How can one binder satisfy a surface where charges and greasy side chains sit side by side? That is the problem posed by this mostly helical site on a DUF2513 domain-containing protein from Burkholderiales. Covering nonpolar groups is usually favorable, but a charge stripped of water needs a partner.

The target sequence: MKRDWDTIRSVLEEIEGLGEQQFQGAQYSYGQDTPPDETERVRHLLLLRDAGFIQGVRFDSLGGPGIASPELTWEGHELLDIIRSKTVWTKVKSMAKDKGLELSLDAVKALGKVALDQVIGGIA

The starting binder, a 119-residue nanobody: QVQLVESGGGLVQAGGTLKLSCAASGSTSNIYAMAWYRQAPGKQRELVASIRKYGLIKYADSVKGRFTISKDNAENTLYLRMNSLKPEDTAVYYCKAIQFIGEEFEGYWGQGTQVTVSS

Modelled complex:
Amino acid sequence: MKRDWDTIRSVLEEIEGLGEQQFQGAQYSYGQDTPPDETERVRHLLLLRDAGFIQGVRFDSLGGPGIASPELTWEGHELLDIIRSKTVWTKVKSMAKDKGLELSLDAVKALGKVALDQVIGGIA
Amino acid sequence: QVQLVESGGGLVQAGGTLKLSCAASGSTSNIYAMAWYRQAPGKQRELVASIRKYGLIKYADSVKGRFTISKDNAENTLYLRMNSLKPEDTAVYYCKAIQFIGEEFEGYWGQGTQVTVSS
């Protein structure tokens, strides 16, 4: 599966929204009848869980895996802050380009901490 | 936008204790982080301690172990408890808030409160 940063931002924003609203026990899964775009979205959610940005109970359903009661971890909140701010995200992309780095989760997390600190700590 | 008012500064002997307060009012939604900065005469303003929305706390090395930052979310008030004060801690202490507005982080400052530590 290839990472899509617009999808990652959208997924993290959706999970953040669950934490800010009254919940009914959200569940996400896919199977053979799931549309490709929805399947890709759930695959990104599971990727983010496996990488430690989302926590939740993994389960298996007929035809595919799923997650119940997803929540952002502390690292998930920070990743979302990095990629949702136009100024911070632009700094991350510029830093990665200058260093010849791919925008992997590890690279974005590392560069994003520096970029976020420059914006939050340096706003005057 | 948020409005910040610091209080609790004053004159104290070395080794003493002070507690600074920063009351946040006005539009207090979407506060991402709050921090204490200080500026000593002839020096640049520097970060003393910060607390982010999700509980991440940072301290400058010079105050670690002596100062404690905390936030009362119900009252939207930021605190800095300063123990074992030294003459080197003499400065104007500023409160700063970071809000996330319009897909950007925006920073706002208080007016500052003077802390003077006599030897």
């Amino acid at each position: 599966m290839k990472r899509d940063w617009d999808t990652i931002r959208s997924v993290l924003e959706e999970i953040e929204g669950l934490g800010e609203q009254q919940f009914q026990g959200a569940q996400y899964s896919y199977g053979q009848d799931t549309p490709p775009d929805e399947t890709e979205r759930v695959r990104h959610l599971l990727l983010l869980r496996d990488a430690g940005f989302i926590q939740g109970v993994r389960f298996d359903s007929l035809g595919g895996p799923g997650i119940a009661s997803p929540e952002l971890t502390w690292e998930g909140h920070e990743l979302l802050d990095i990629i949702r701010s136009k100024t911070v995200w632009t700094k991350v992309k510029s830093m990665a380009k200058d260093k010849g780095l791919e925008l992997s989760l590890d690279a974005v997390k590392a560069l994003g901490k520096v970029a976020l600190d420059q914006v939050i700590g340096g706003i005057a | 936008q948020v409005q910040l008012v610091e209080s609790g500064g004053g004159l104290v002997q070395a080794g003493g204790t002070l507690k600074l307060s920063c009351a946040a009012s006005g539009s207090t939604s979407n506060i991402y982080a709050m921090a204490w900065y200080r500026q000593a005469p002839g020096k640049q303003r520097e970060l003393v301690a910060s607390i982010r929305k999700y509980g991440l706390i940072k301290y400058a090395d010079s105050v670690k172990g002596r100062f404690t930052i905390s936030k009362d979310n119900a009252e939207n008030t930021l605190y800095l408890r300063m123990n074992s004060l030294k003459p080197e801690d003499t400065a104007v202490y500023y409160c700063k808030a970071i809000q996330f507005i319009g897909e950007e982080f925006e920073g706002y400052w208080g007016q500052g409160t003077q802390v003077t530590v006599s030897s």

All structures and binding effects here are computed, not measured. Numbering is sequential along each chain, with no antibody scheme. Each mutant makes substitutions in the template, the best binder so far.

Does N30G/F100L/E106Y affect how the binder binds? F100, in CDR3, rests against target R84 and S85, while N30 and E106 make no steady contact.

Result: It seems to. Predicted binding weakens greatly, no reliable pose emerges, and the template stays. Losing the F100 ring is a plausible cause, though not an isolated one.

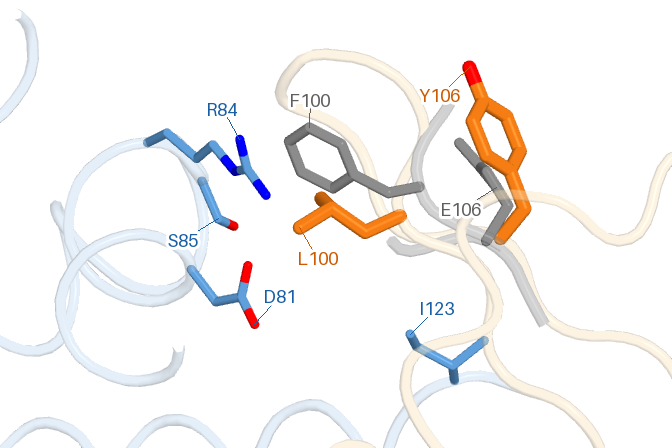
F100L and E106Y near target D81, R84, S85 and I123, with old side chains gray, new ones orange and target residues blue. These views use one predicted model apiece and draw its polar contacts as dashes; the text follows the consensus of the predictions, so the two can differ.

Is binding preserved, improved or reduced by Y32I/K96T/F105W? Y32, in CDR1, hydrogen-bonds to target D81 and touches I120. In CDR3, K96 hydrogen-bonds to the backbone of target I123, and F105 lies against target S85, V88, L116 and V119.

Result: Sharply reduced in the prediction, with no credible complex, so the template stands. Three contacting residues change together, and the blame cannot be divided.

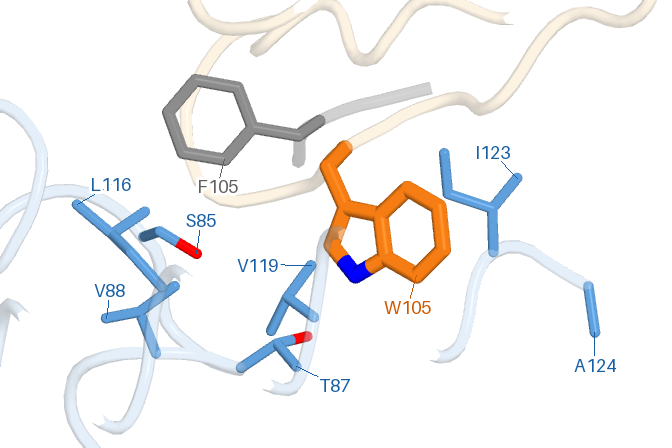
F105W near target S85, V88, L116 and V119.

What would you expect from R52Y/L56P/I98V? In CDR2, R52 forms a salt bridge with target E78, and L56 touches target W74. I98, in CDR3, meets target I120 and I123.

Result: Expect weaker binding. The pose is uncertain and the mutant is dropped. Proline may constrain the loop and valine may cover less nonpolar surface, but neither is tested alone.

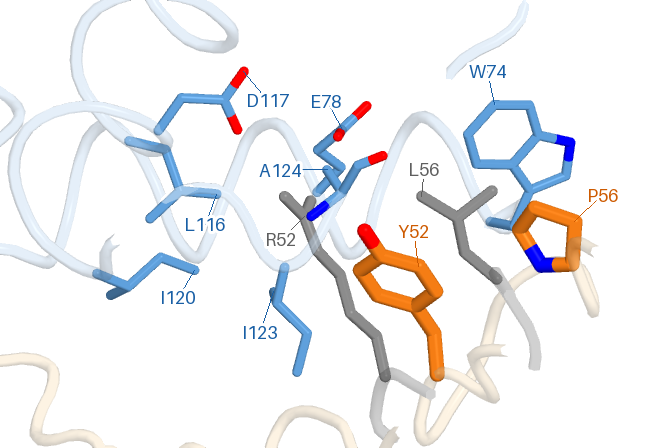
R52Y and L56P near target W74, E78 and D117.

Does E104D/F105W make the binder bind better? E104, in CDR3, hydrogen-bonds to target S85 and T87, beside the largely nonpolar patch under binder F105.

Result: No, predicted binding stays about the same, and the template is kept. D104 retains both partners and adds a bond to the target T87 backbone. W105 leaves the patch for target D81, which also pairs with binder K53. Gains may offset losses.

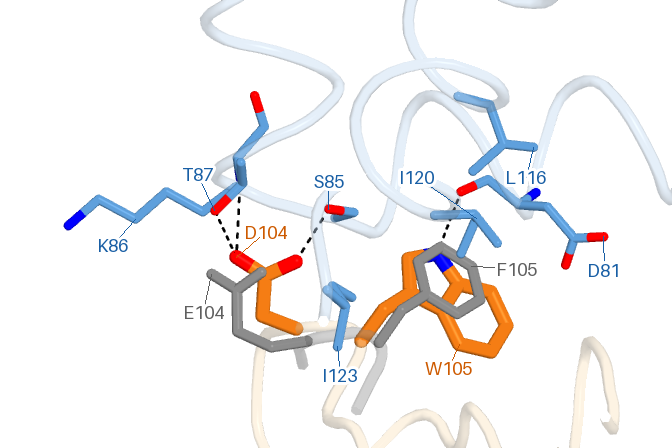
E104D and F105W near target D81, S85 and T87.

Would you estimate that R52Q/F105L improves, impairs or maintains binding? R52 pairs with target E78, and F105 covers the patch around target V88.

Result: Likely impairs, and severely. The binder cannot be placed with confidence, and the template stays. Leucine may fill less space than an aromatic ring, though R52Q could also contribute.

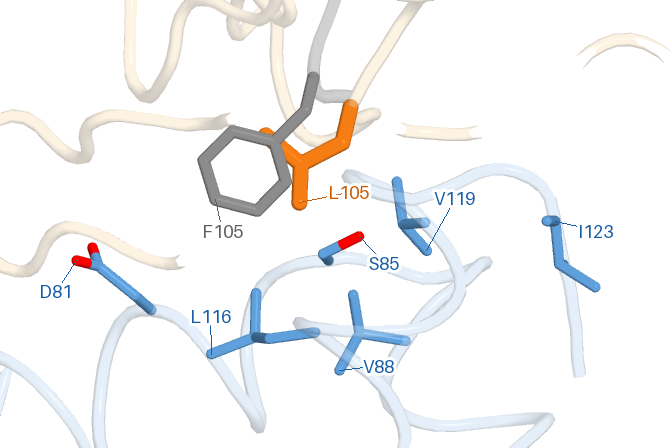
F105L near target V88, L116 and V119.

Does N30K/K53R/E104D affect binding? N30 in CDR1 and K53 in CDR2 lack steady partners, while E104 bonds to target S85 and T87.

Result: It seems to. Predicted binding improves, and this becomes the template. R53 forms a salt bridge with target E16, and D104 again adds a bond to the target T87 backbone. These gains may outweigh placing both K30 and R53 near the like-charged target R84.

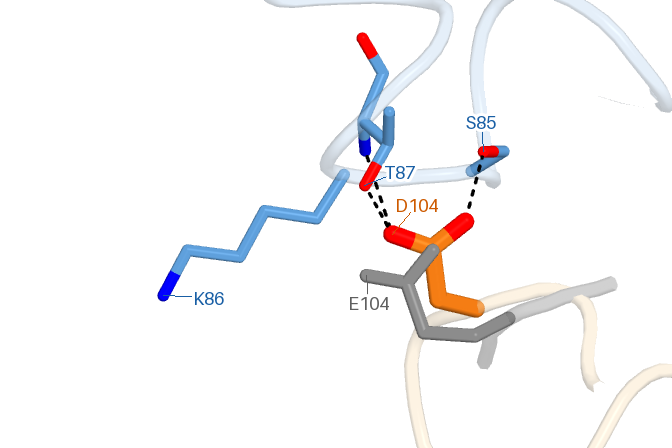
E104D near target S85, K86 and T87.

Is binding preserved, improved or reduced following Y32L/Y54R? In this template, Y32 leans on target D81. Y54, in CDR2, touches target W74 and hydrogen-bonds to H77.

Result: Improved, as modelled, and both substitutions carry forward. L32 meets target L116 and I120. R54 stays against target W74 and pairs with E78, despite the nearby target K113. Binder K30 and R52 gain salt bridges to target E20 and E78 respectively, while binder F100 and F105 lose some packing. Better matching of both nonpolar surface and charge may explain the gain.

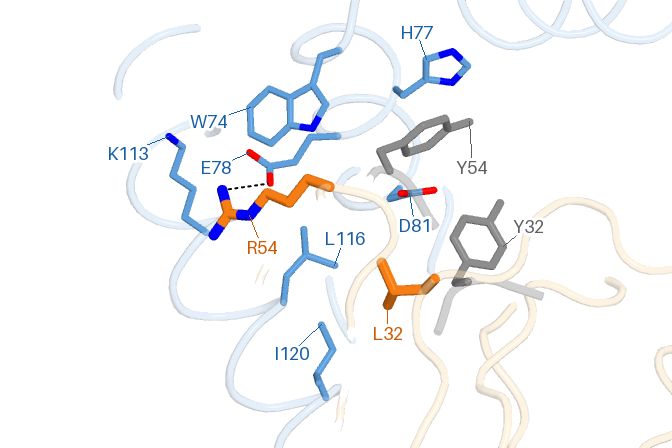
Y32L and Y54R near target W74, E78, L116 and I120.

What would you expect from R52Y/E103W? R52 now pairs with target E78 and D117 and touches I120. E103, in CDR3, holds target K86 through a salt bridge and a hydrogen bond between backbones.

Result: Expect much weaker binding. No dependable pose appears, and the template stays. Bulky neutral rings may suit these charged surroundings poorly, though their separate effects are unknown.

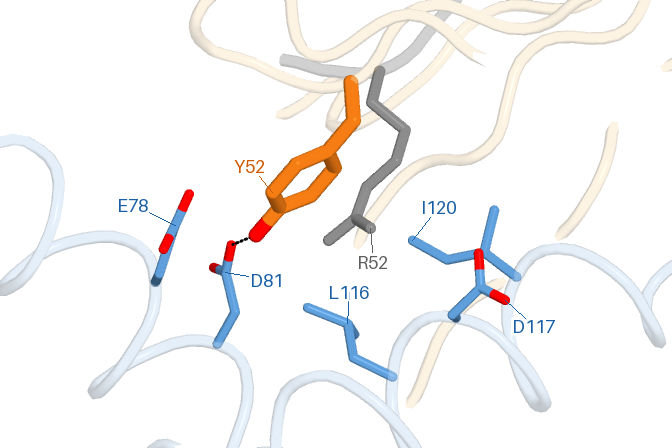
R52Y near target E78, D117 and I120.

Does A35D/R52I make binding better? A35, in CDR1, has no steady contact, while R52 engages target E78, D117 and I120.

Result: No, computed binding is about the same, and the template is unchanged. D35 finds no partner, and I52 only grazes target I120. The R52 salt bridges thus seem dispensable here, though the contacts do not explain why.

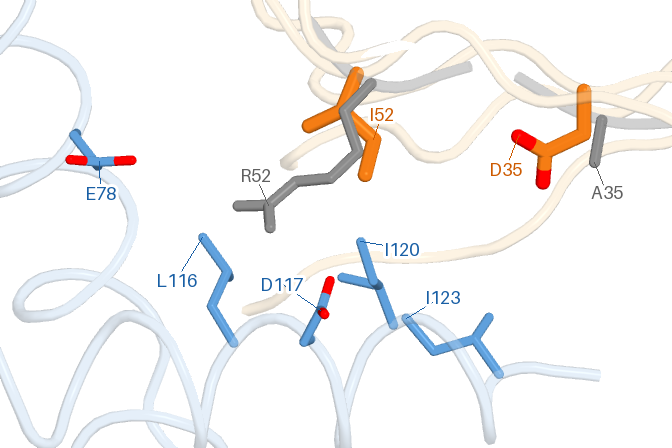
A35D and R52I near target E78, D117 and I120.

Is R53H/F100E likely to improve, impair or maintain binding? R53 now pairs with target D81, and F100 lies against target R84.

Result: Likely to impair it greatly. The pose is unresolved and the mutant is discarded. Glutamate might seem a natural partner for target R84, but it sacrifices ring packing, and mostly neutral histidine probably cannot sustain the salt bridge.

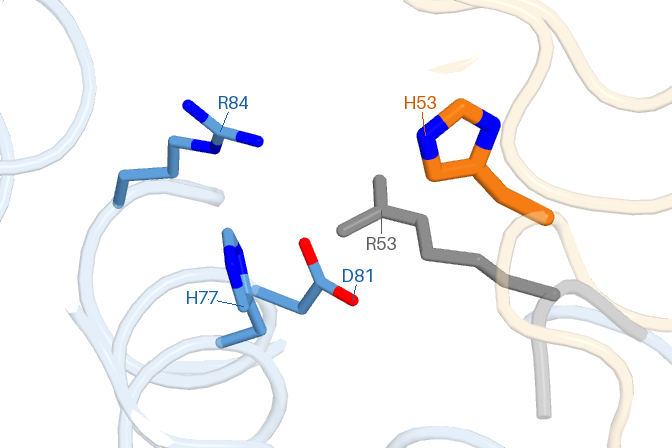
R53H near target H77, D81 and R84.

Does R52G/K96R affect binding? R52 contacts target E78, D117 and I120, and K96 sits against target I123.

Result: It seems to. Predicted binding falls steeply, without a trustworthy pose, and the template remains. Glycine may loosen CDR2, or the larger arginine may crowd the target's C-terminal end.

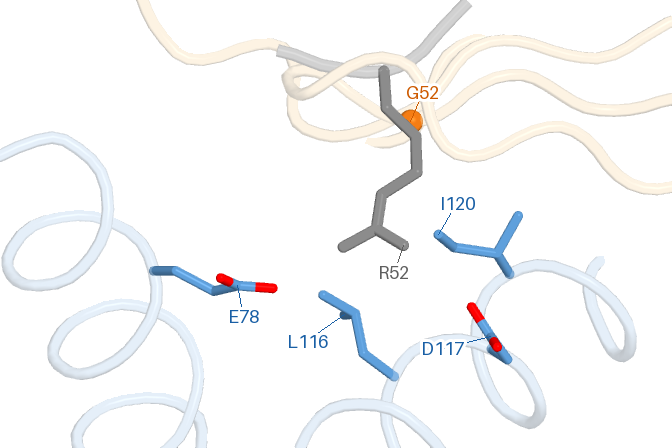
R52G near target E78, D117 and I120.

Is binding preserved, improved or reduced by E103R alone? E103 engages both the backbone and the positive side chain of target K86.

Result: Reduced, in the prediction, so E103 stays. R103 merely brushes target R84, S85 and K86. Reversing the charge probably turns attraction into repulsion, and the backbone bond is lost too.

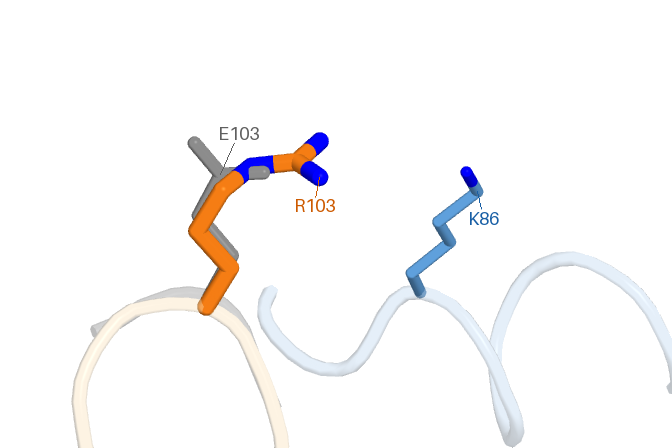
E103R near target K86.

What would you expect from S29G/F100L/D104E? S29, in CDR1, skims target E20. F100 touches target R84, and D104 bonds to target S85 and T87.

Result: Expect far weaker binding. No convincing complex forms, and the template holds. F100L again accompanies a large loss, suggesting that the ring matters, though the other substitutions may share the blame.

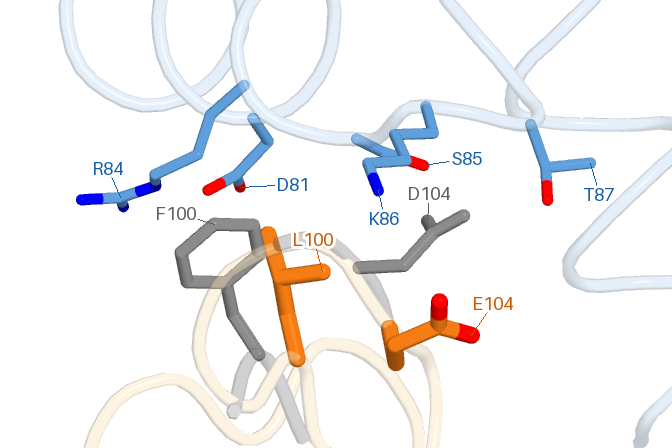
F100L and D104E near target R84, S85 and T87.

Does S50Q make the binder bind better? S50, in CDR2, has no steady contact with the target.

Result: Yes, predicted binding goes up, and Q50 joins the template. It makes only glancing contact with target I120, too little to explain the gain.

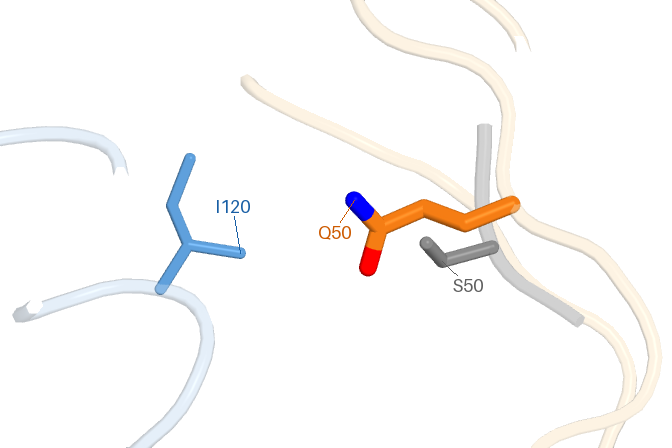
S50Q near target I120.

Would you estimate that A33Y/K96L improves, impairs or maintains binding? A33, in CDR1, lacks a steady partner, and K96 hydrogen-bonds to the backbone of target I123.

Result: Likely improves, and both substitutions are kept. Y33 settles against target I120, while L96 and the binder's framework Y37 meet target A124. Binder F100 and F105 regain some packing, although R52 loses its bridge to target E78. Fuller coverage of the target's nonpolar C-terminal end is a plausible reason.

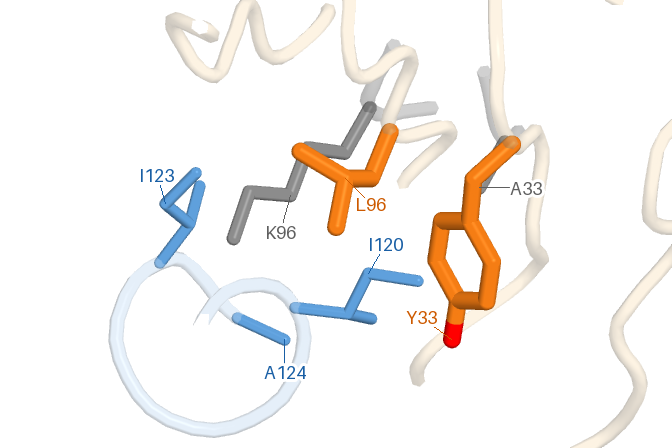
A33Y and K96L near target I120, I123 and A124.

Does Y33W/R52S affect binding? Both old residues touch target I120, and R52 also pairs with target D117.

Result: It seems to. Predicted binding weakens greatly, and the template stays. W33 still reaches target I120, but S52 has no steady partner. The pose shifts, separating binder K30 from target E20 and R84, and binder L32 from target D81. A larger ring, a smaller neighbor or both may unseat CDR1.

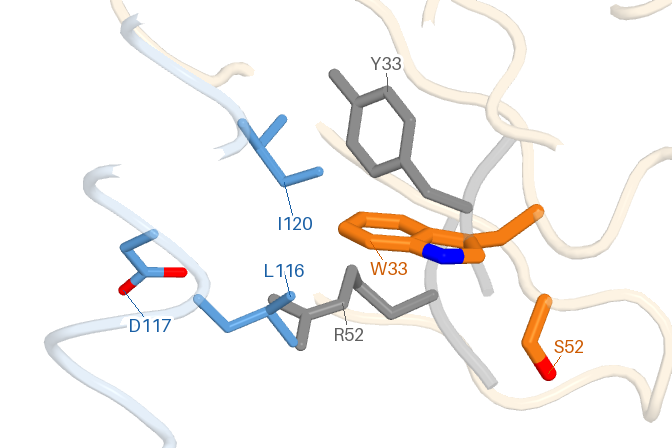
Y33W and R52S near target L116, D117 and I120.

The best design overall carries N30K/Y32L/A33Y/S50Q/K53R/Y54R/K96L/E104D. It has a confidently modelled interface and is predicted to bind far better than the start.

Its sequence: QVQLVESGGGLVQAGGTLKLSCAASGSTSKILYMAWYRQAPGKQRELVAQIRRRGLIKYADSVKGRFTISKDNAENTLYLRMNSLKPEDTAVYYCLAIQFIGEDFEGYWGQGTQVTVSS

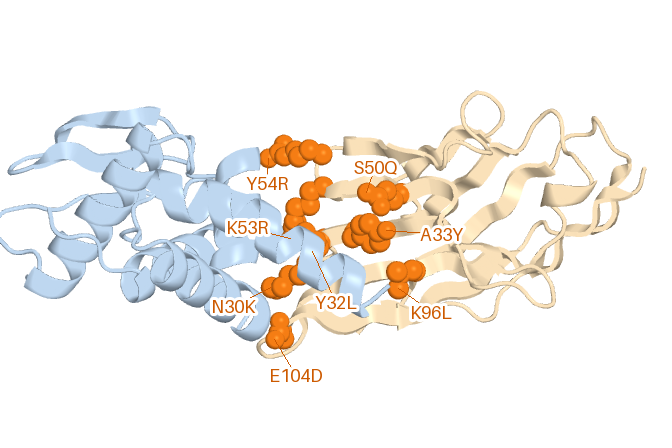
The whole final complex, with the target pale blue, the binder pale orange and side chains that differ from the start as orange spheres.

The predictions favor nonpolar cover for target L116, I120, I123 and A124, supplied by binder L32, Y33, L96 and I98. They also favor aromatic rings at binder positions 100 and 105, against target R84, S85 and V88, and glutamine at 50, for unclear reasons.

Around that packing, they favor complementary polar groups. Positive binder K30, R52 and R53 face target E20, D117 and D81 respectively, with binder R54 against target W74. Acidic binder E103 pairs with target K86, and binder D104 hydrogen-bonds to target S85 and T87.

The clearest thing to avoid is a positive charge at binder position 103. Evidence from combined substitutions also argues against removing the F100 or F105 ring, and against replacing R52, where only the isoleucine mutant preserves predicted binding.